Interviewer: The target is a DUF1801 domain-containing protein from Gammaproteobacteria: MPDSLQEKIHNFLEDSRLLSPKRHELLLALRAEFQNAKFGFSEGFKYGGITYNLNGELVAGIFSYKGHVSIEFSNGAEFTDPHNVLEGGGKHRRHIKITTPEDIGNKALAEYIQQLGK

The starting nanobody, numbered sequentially along its chain, is: QVQLQESGGGLVQAGGSLRLSCATSTHLSRILLMAWFRQAPGKEREFVAVLDLSDGDTDYANSVKNRFTISRDNAKNTVYLQMNSLKPEDTAVYYCAAKLKGEYGGLTLEGFNWGQGTQVTVSS

A model of the two together, with the target as the first chain:
């Protein structure tokens, strides 16, 4: 029986908790940033992380890496980057690395999430 | 570490077909994502196709959708990119890429293990 979306997300977060309580905390904080945004994201699970869709399009995701968590933007190359925190050399995708809870504010993550609504 | 070896590149006329292969040094059950990227001279490396091995789902860049197909052969630990209706704009070095389970997620370039690349040249 294939896992439901809720089961996939639960297992992902539980695996993160067992491997790194620090990264688990960061993933929960990033998920909350999307849940509190007022754009009507729907959650999915793809590519080993939680994904966010607007109007049927996958626009962002949160992922666990060794030493940090990442928020990835499918078309982040189109963003303005006033805080110089977007990373990535690809044609479309950009990401922001979050290593500590303070990075969420210090890297102005909410401002970048707001650009998804434009 | 996973080692990736591409093959199947070459010179082909527009409208033609090629199949790229990517042999992996490990069983596909240990891999989360297999992907193809490409890089034309003077341009950034761009996403082409991905196979999410956890559920078999695939996705493609809009520029190749309906012309390219990613697939796998578990017994051979090999992933393929079938490229049909090729255009001069498809000319690039094509890279096979893999992310292992438990290490990295997402489609950013960080965390992929890369092959050496295989040249595809589409003449008009």
């Amino acid at each position: 029986m294939p896992d439901s979306l809720q089961e996939k997300i639960h297992n992902f977060l539980e695996d993160s908790r067992l491997l790194s309580p620090k990264r688990h905390e960061l993933l929960l904080a990033l998920r909350a940033e999307f849940q509190n945004a007022k754009f009507g994201f729907s959650e999915g699970f793809k590519y080993g992380g939680i994904t966010y869709n607007l109007n049927g399009e996958l626009v962002a995701g949160i992922f666990s890496y060794k030493g940090h968590v990442s928020i990835e933007f499918s078309n982040g190359a189109e963003f303005t980057d006033p805080h110089n925190v977007l990373e990535g050399g690809g044609k479309h995708r950009r990401h922001i690395k979050i290593t500590t809870p303070e990075d969420i504010g210090n890297k102005a993550l909410a401002e970048y999430i707001q650009q998804l609504g434009k | 570490q996973v080692q990736l070896q591409e093959s199947g590149g070459g010179l082909v006329q527009a409208g033609g077909s090629l199949r790229l292969s990517c042999a992996t040094s490990t069983h596909l059950s240990r891999i989360l994502l297999m992907a193809w990227f490409r890089q034309a001279p003077g341009k950034e490396r761009e996403f082409v196709a991905v196979l999410d091995l956890s559920d078999g789902d695939t996705d493609y860049a809009n520029s190749v959708k309906n012309r390219f197909t990613i697939s796998r052969d578990n017994a051979k630990n090999t992933v393929y990119l079938q490229m049909n209706s090729l255009k001069p704009e498809d000319t690039a070095v094509y890279y096979c890429a893999a992310k292992l389970k438990g290490e990295y997620g997402g489609l950013t370039l960080e965390g992929f293990n890369w092959g050496q690349g295989t040249q595809v040249t589409v003449s008009s």

Designer: However plausible they seem, the structures and binding effects described here are predictions, not measurements.

Interviewer: What happens with D55Y in CDR2 and G105L in CDR3?

Designer: The mutant ranks far lower. In the parent sequence, Asp55 only grazes the target's Lys8 and Lys46, while the Gly105 backbone hydrogen-bonds to target Tyr65. The mutant has no reliable binding pose. Leucine may crowd the loop, though the two changes cannot be separated.

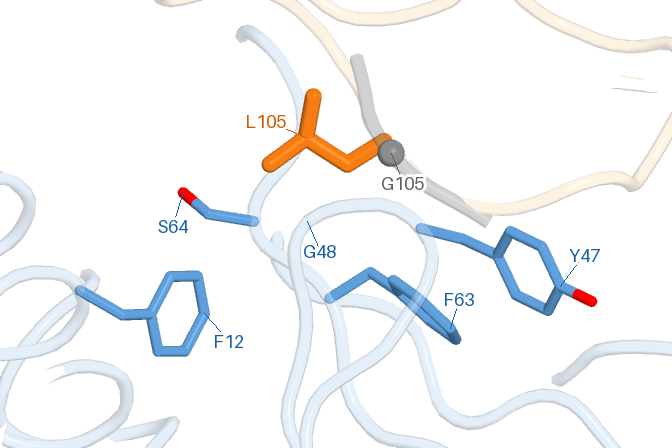
G105L near target Tyr47, Gly48 and Phe63, with the old side chain gray, the new one orange and target residues blue. Dashes in these pictures mark polar contacts in a single prediction; some don't hold up in repeat predictions, and the text doesn't count them.

Interviewer: How about R30N in CDR1 with F112W in CDR3?

Designer: That is a large predicted gain, and it becomes the parent sequence. Neither position keeps contact with the target before or after, so direct contacts do not explain it. Elsewhere, framework Glu44 and Glu46 gain hydrogen bonds to the target backbone at Gly89 and Lys91, respectively, although binder Arg38 approaches the like charge of Lys91. Binder Leu32 loses its contact with target Gly48, and binder Lys99 and Gly105 lose their hydrogen bonds to target Tyr65.

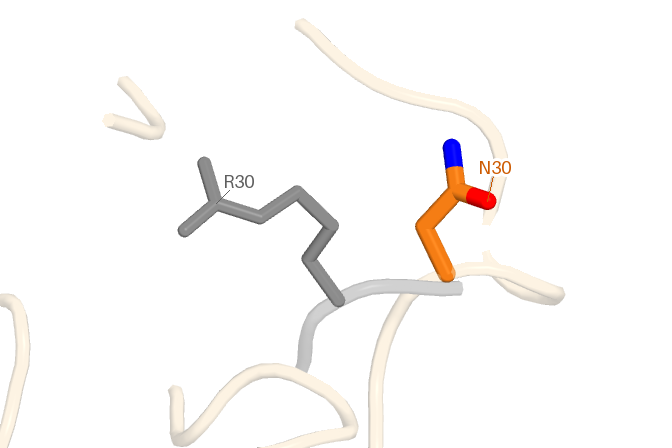
R30N, with no target residue close enough to be drawn.

Interviewer: What do Y104F and G105N do in CDR3?

Designer: They bring a large predicted loss. The parent's Tyr104 hydrogen-bonds to target Arg23 and rests against Ser64, Tyr65 and Lys66, while its Gly105 skims the target around Tyr47, Gly48 and Phe63. Phenylalanine removes a hydroxyl, and asparagine adds a side chain where there may be little room. The mutant cannot be placed with confidence.

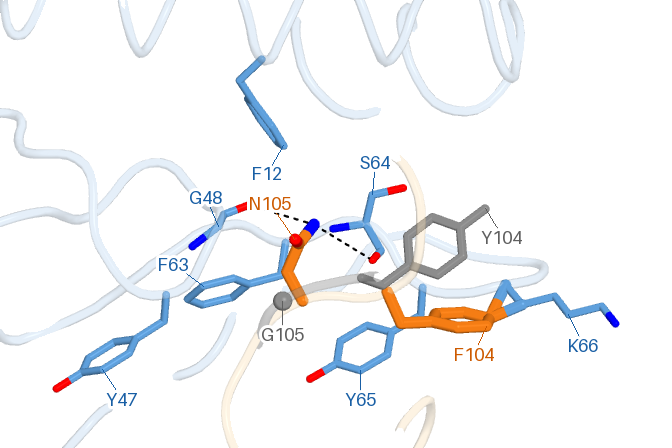
Y104F and G105N with target Tyr47, Phe63, Tyr65 and Lys66.

Interviewer: And V50L in CDR2 together with E110Q in CDR3?

Designer: This ranks far lower than the parent sequence. Binder Val50 lies against target Tyr47, and binder Glu110 touches target Tyr65 while forming a salt bridge with Lys97. Leucine adds bulk and glutamine removes the charge, but without a dependable pose, I cannot say which matters.

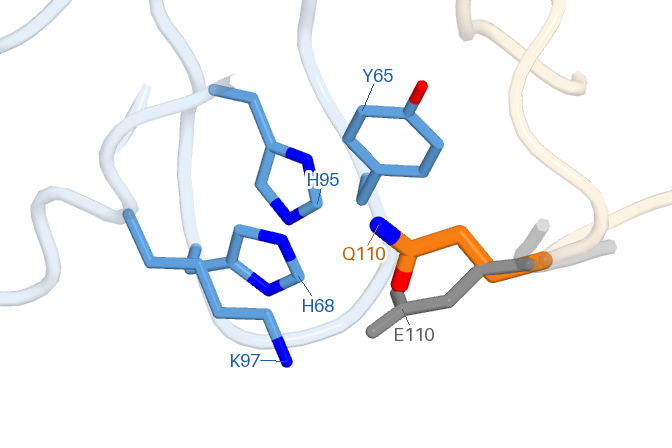
E110Q beside target Tyr65, His68, His95 and Lys97.

Interviewer: Suppose Y104F is paired with G105E.

Designer: The predicted loss is large, and the binding pose is uncertain. Besides removing the hydroxyl that can bond to target Arg23, this puts a charged side chain where glycine sat close to the target. Glutamate could be hard to fit there and costly to strip of water.

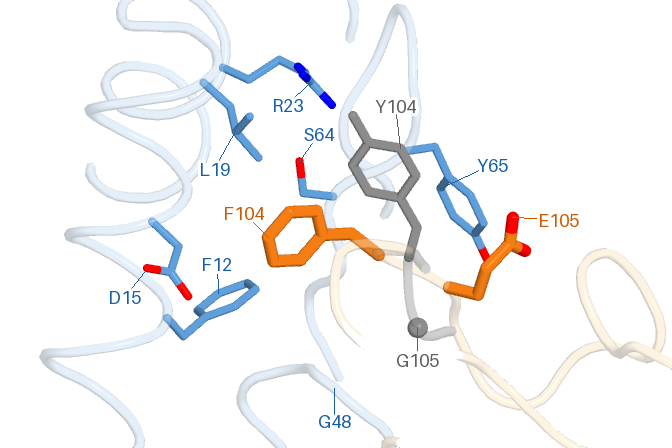
Y104F and G105E with target Phe12, Arg23, Ser64 and Tyr65.

Interviewer: Where does D52M in CDR2 plus Y104I land?

Designer: Far lower in the ranking. Met52 touches target Lys46 and Tyr47 but lacks aspartate's hydrogen bond to the Tyr47 backbone. Ile104 still meets target Ser64 and Tyr65, yet loses Lys66 and Arg23. Binder Gly105 regains its bond to Tyr65, while the binder's Asp55 and Glu46 lose their links to target Lys46 and Lys91. A short, branched side chain may cover the surface beside position 104 less well than a flat ring.

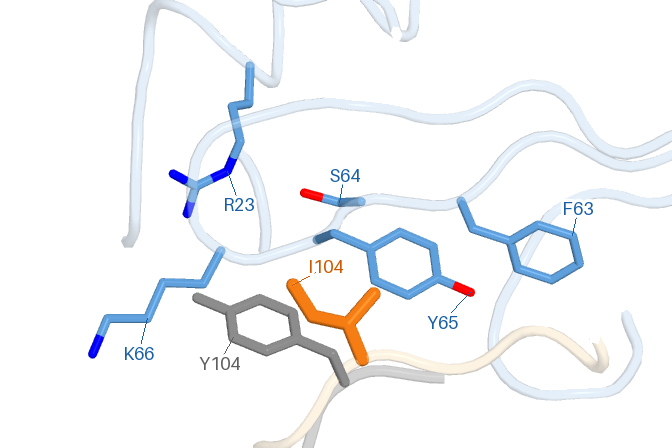
Y104I near target Arg23, Ser64, Tyr65 and Lys66.

Interviewer: What about changing the adjacent CDR3 glycines, with G105L and G106Y?

Designer: A large predicted loss follows, with no trustworthy pose. In the parent sequence, Gly106 forms a backbone-to-backbone hydrogen bond with target Tyr47. Such a bond needs the chains to approach closely, which bulky side chains at either position could prevent.

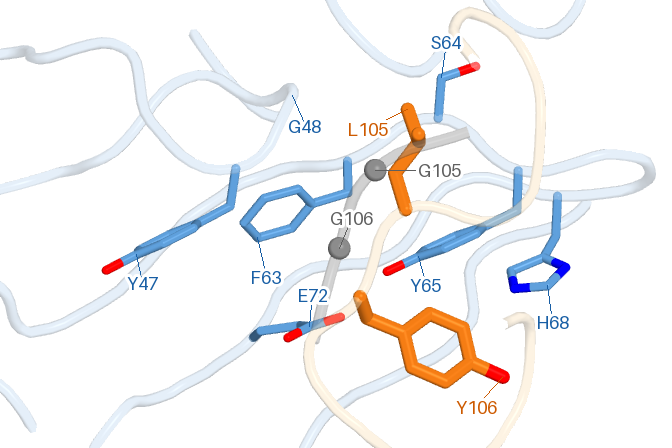
G105L and G106Y among target Tyr47, Phe63, Tyr65 and Glu72.

Interviewer: How does the mutant with D57Y, Y104W and E110Y fare?

Designer: It ranks far lower, and its placement is unresolved. The tyrosines remove the charges behind the salt bridges from CDR2 Asp57 to target Lys46 and from CDR3 Glu110 to target Lys97. Tryptophan keeps position 104 aromatic but may be too large for the site.

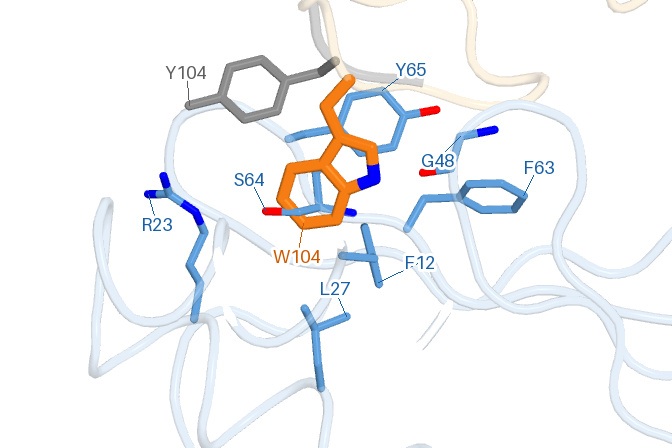
Y104W overlaid on the parent pose, with target Phe12, Arg23, Phe63 and Tyr65.

Interviewer: Take D55I, G105A and G106L together.

Designer: They give a large predicted loss and no credible pose. Isoleucine cannot keep the salt bridge that the parent's Asp55 makes with target Lys46. Alanine is small, but both it and leucine restrict backbone angles open to glycine, perhaps disturbing the loop's approach to target Tyr47.

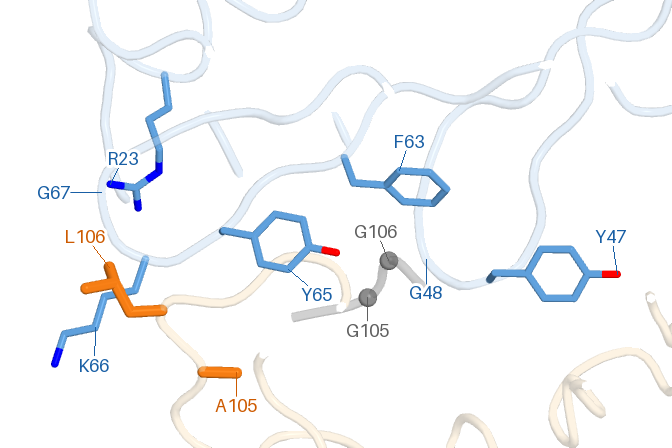
G106L and G105A overlaid on the parent pose, near target Tyr47, Gly48 and Tyr65.

Interviewer: What comes of T108G and E110D, both in CDR3?

Designer: The mutant ranks far lower. The parent's Thr108 hydrogen-bonds to target Tyr65 through both backbone and side chain, and nestles against Tyr65, Glu72 and His95. Gly108 merely brushes Glu72. Asp110 still touches target Tyr65 but loses the salt bridge to Lys97, and the framework's hydrogen bonds to target Gly89 and Lys91 also go. The shorter residues probably leave this patch underfilled.

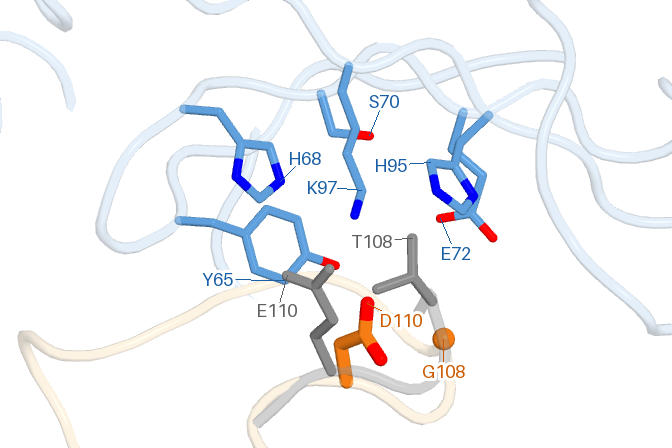
T108G and E110D facing target Tyr65, Glu72, His95 and Lys97.

Interviewer: And with G105F, T108M and E110H?

Designer: There is a large predicted loss, and the new contacts cannot be assigned reliably. Phenylalanine puts a ring where glycine skimmed the target, methionine lacks threonine's hydroxyl for target Tyr65, and histidine offers no negative charge to target Lys97. Any of these could contribute.

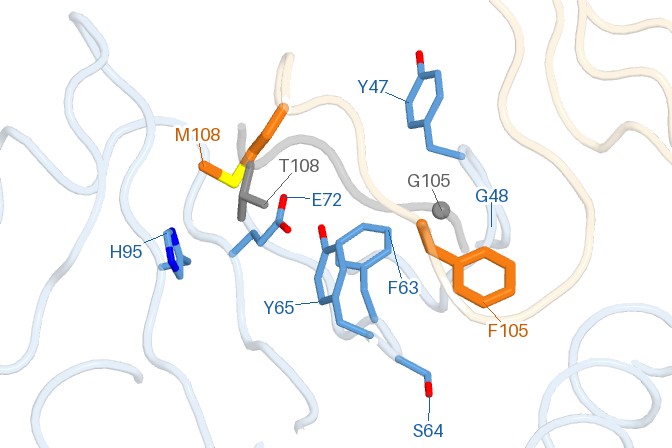
G105F and T108M with target Tyr47, Tyr65, Glu72 and His95.

Interviewer: What is the effect of T108F with W112P?

Designer: It ranks far lower, and the pose shifts. Phe108 meets target Tyr47 and Arg93 instead of threonine's partners, while position 112 still has no lasting contact. Binder Asp52 gains a salt bridge to target Lys8, and binder Ser54 a backbone hydrogen bond to target Asp3, but framework Glu44 leaves target Gly89. The ring or the proline may reshape CDR3, and the new contacts apparently do not compensate.

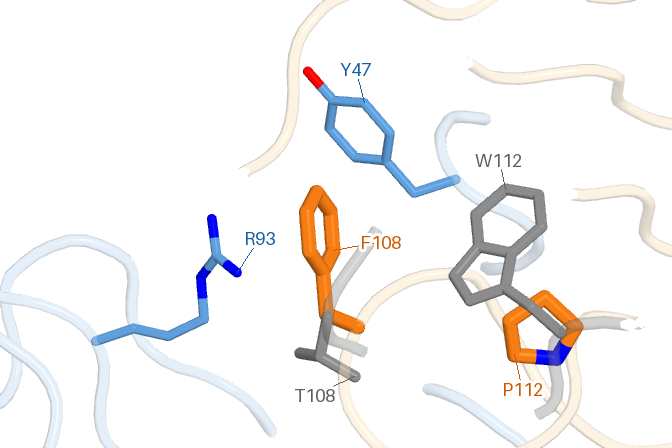
T108F and W112P with target Tyr47 and Arg93, the parent binder overlaid on the mutant pose.

Interviewer: How about L32F in CDR1, with K101P and Y104F in CDR3?

Designer: This ranks higher and becomes the parent sequence. Phe32 lightly touches target Tyr47 and Gly48, where leucine had no stable contact. Position 101 makes no lasting contact either way, though proline might stiffen the loop. Phe104 loses the bond to target Arg23 but stays against Ser64, Tyr65 and Lys66. Binder Asp52 also loses its hydrogen bond to target Tyr47, and binder Asp55 and Glu110 their salt bridges, so the contacts do not readily explain the gain. Since Y104F is tolerated here, the Gly105 changes look the likelier cause of its earlier losses.

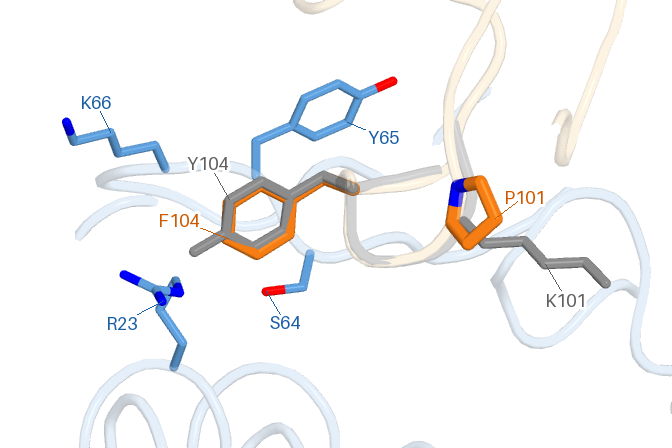
Y104F and K101P with target Arg23, Ser64, Tyr65 and Lys66.

Interviewer: From that parent sequence, what do L33Y, F104L and G106R give?

Designer: A large predicted loss, without a settled pose. The parent's Leu33, in CDR1, leans on target Tyr47, the same residue its Gly106 bonds to. Enlarging both may crowd that tyrosine, while Leu104 gives up the ring that lay along target Ser64 to Lys66.

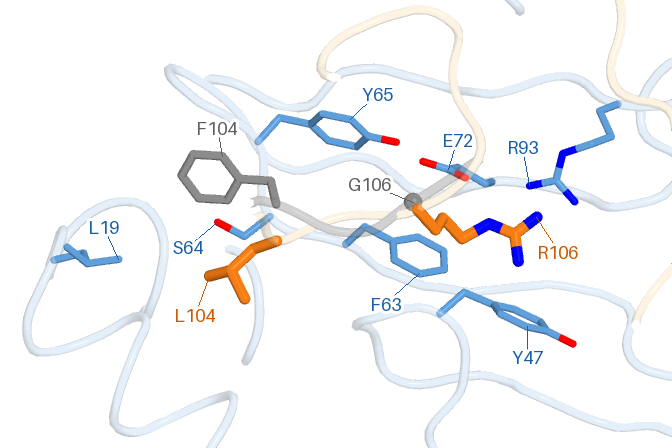
F104L and G106R overlaid on the parent pose, with target Tyr47, Tyr65, Glu72 and Arg93.

Interviewer: Consider F104I, G105M and G106M.

Designer: That mutant ranks far lower, and how it would sit is unclear. Isoleucine removes the ring at 104. Methionine is flexible, but it still needs space that the glycines' close approach to target Tyr47 and Gly48 probably does not allow.

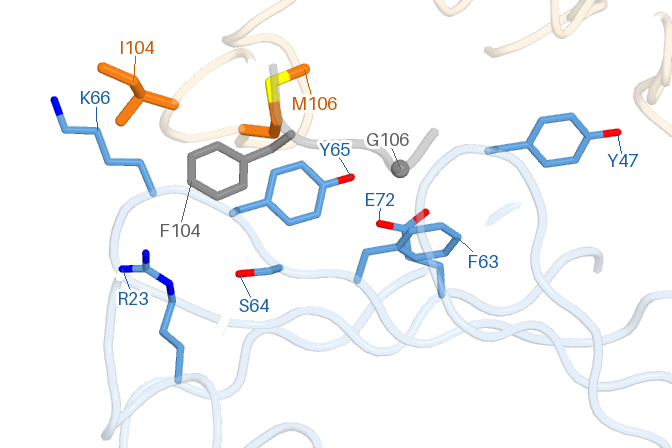
F104I and G106M overlaid on the parent pose, beside target Tyr47, Ser64, Tyr65 and Lys66.

Interviewer: What about F104D, T108P and L109E, all in CDR3?

Designer: The result is a large predicted loss with no convincing pose. Aspartate replaces the ring with a small charged group, and proline removes threonine's hydroxyl and backbone NH beside target Tyr65. Binder Leu109 has no persistent target contact, so glutamate's part is hard to judge.

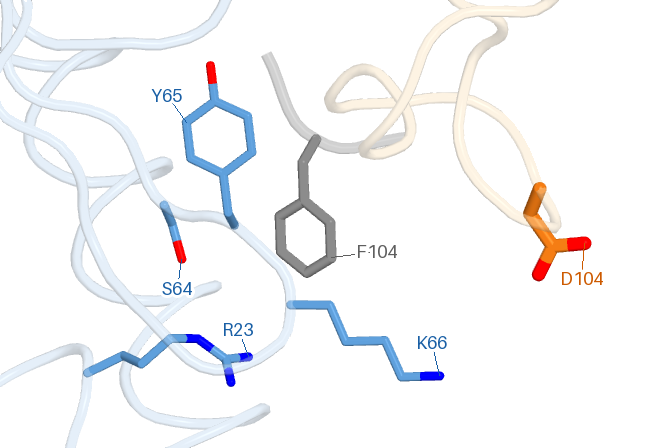
F104D overlaid on the parent pose, near target Arg23, Ser64, Tyr65 and Lys66.

Interviewer: And T108P alongside E110D?

Designer: It ranks far lower and cannot be positioned reliably. Proline may bend the loop as well as disrupt threonine's bonding to target Tyr65. In this parent sequence, Glu110 hydrogen-bonds to target His68, which the shorter aspartate might not reach.

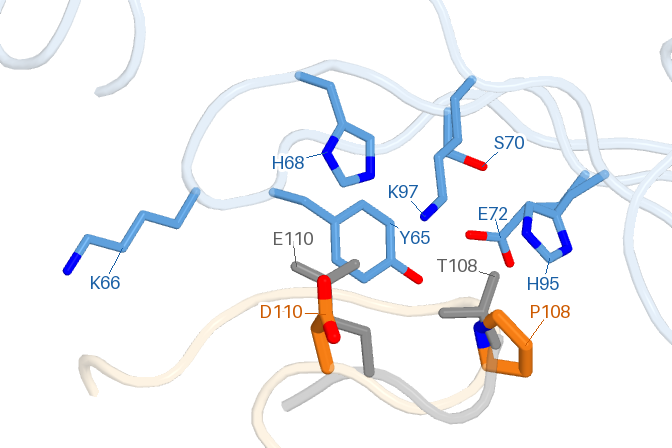
T108P and E110D overlaid on the parent pose, with target Tyr65, His68, Glu72 and His95.

Interviewer: How do D57E, F104L and G106R compare with the parent sequence?

Designer: They amount to a large predicted loss, with the pose left in doubt. Glutamate keeps the charge that Asp57 offers target Lys46, but lengthens its reach. Losing the ring at 104 or putting arginine beside target Tyr47 seems more disruptive, though neither is tested alone.

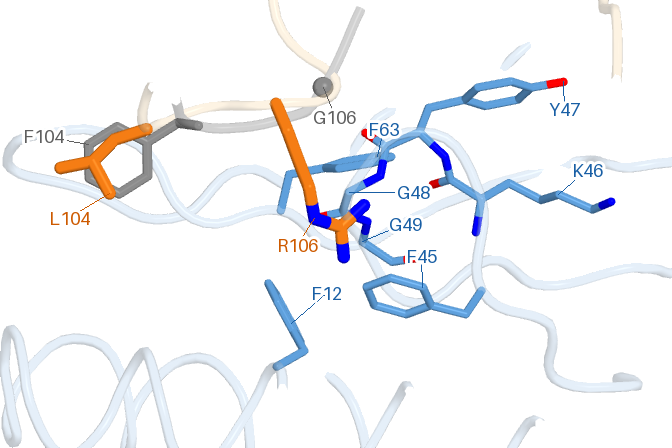
G106R and F104L overlaid on the parent pose, near target Lys46, Tyr47, Gly48 and Phe63.

Interviewer: Which design ranks highest overall?

Designer: The one carrying R30N, L32F, K101P, Y104F and F112W. It ranks far higher than the start and has a confidently predicted interface: QVQLQESGGGLVQAGGSLRLSCATSTHLSNIFLMAWFRQAPGKEREFVAVLDLSDGDTDYANSVKNRFTISRDNAKNTVYLQMNSLKPEDTAVYYCAAKLPGEFGGLTLEGWNWGQGTQVTVSS

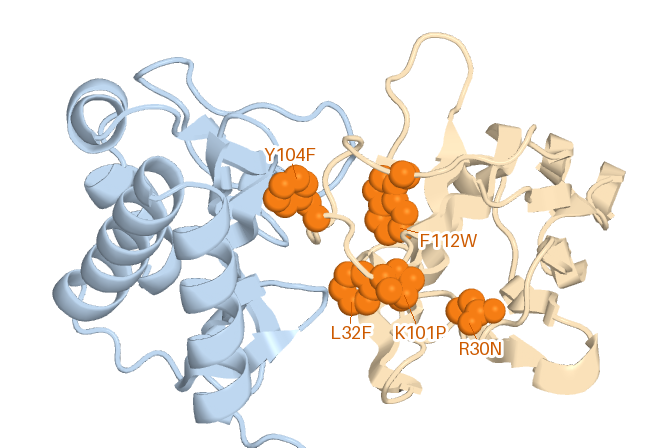
The whole final complex, with the target pale blue, the binder pale orange and side chains that differ from the start as orange spheres.

Interviewer: So what does this target want from a binder?

Designer: The predictions favor a CDR3 fitted closely around target Tyr47 and Tyr65. On the binder, that means phenylalanine or tyrosine at 104, glycines at 105 and 106, and Leu107 against target Tyr47 and Arg93. Small, polar Thr108 hydrogen-bonds to target Tyr65, and Glu110 reaches target His68 or Lys97.

Around that core, the binder's hydrophobic Leu33 and Val50 meet target Tyr47, and its acidic Asp57 pairs with target Lys46. The framework takes part too, with Glu44, Glu46, Asn62 and Ser63 lining the target loop from Gly89 to His92.

Because every mutant combines changes, the needs of single positions remain inferences. Both predicted gains mostly alter residues with little direct contact. The predictions favor keeping the core intact, and avoiding side chains at 105 or 106, aliphatic, charged or oversized residues at 104, and replacements for Thr108 or Glu110.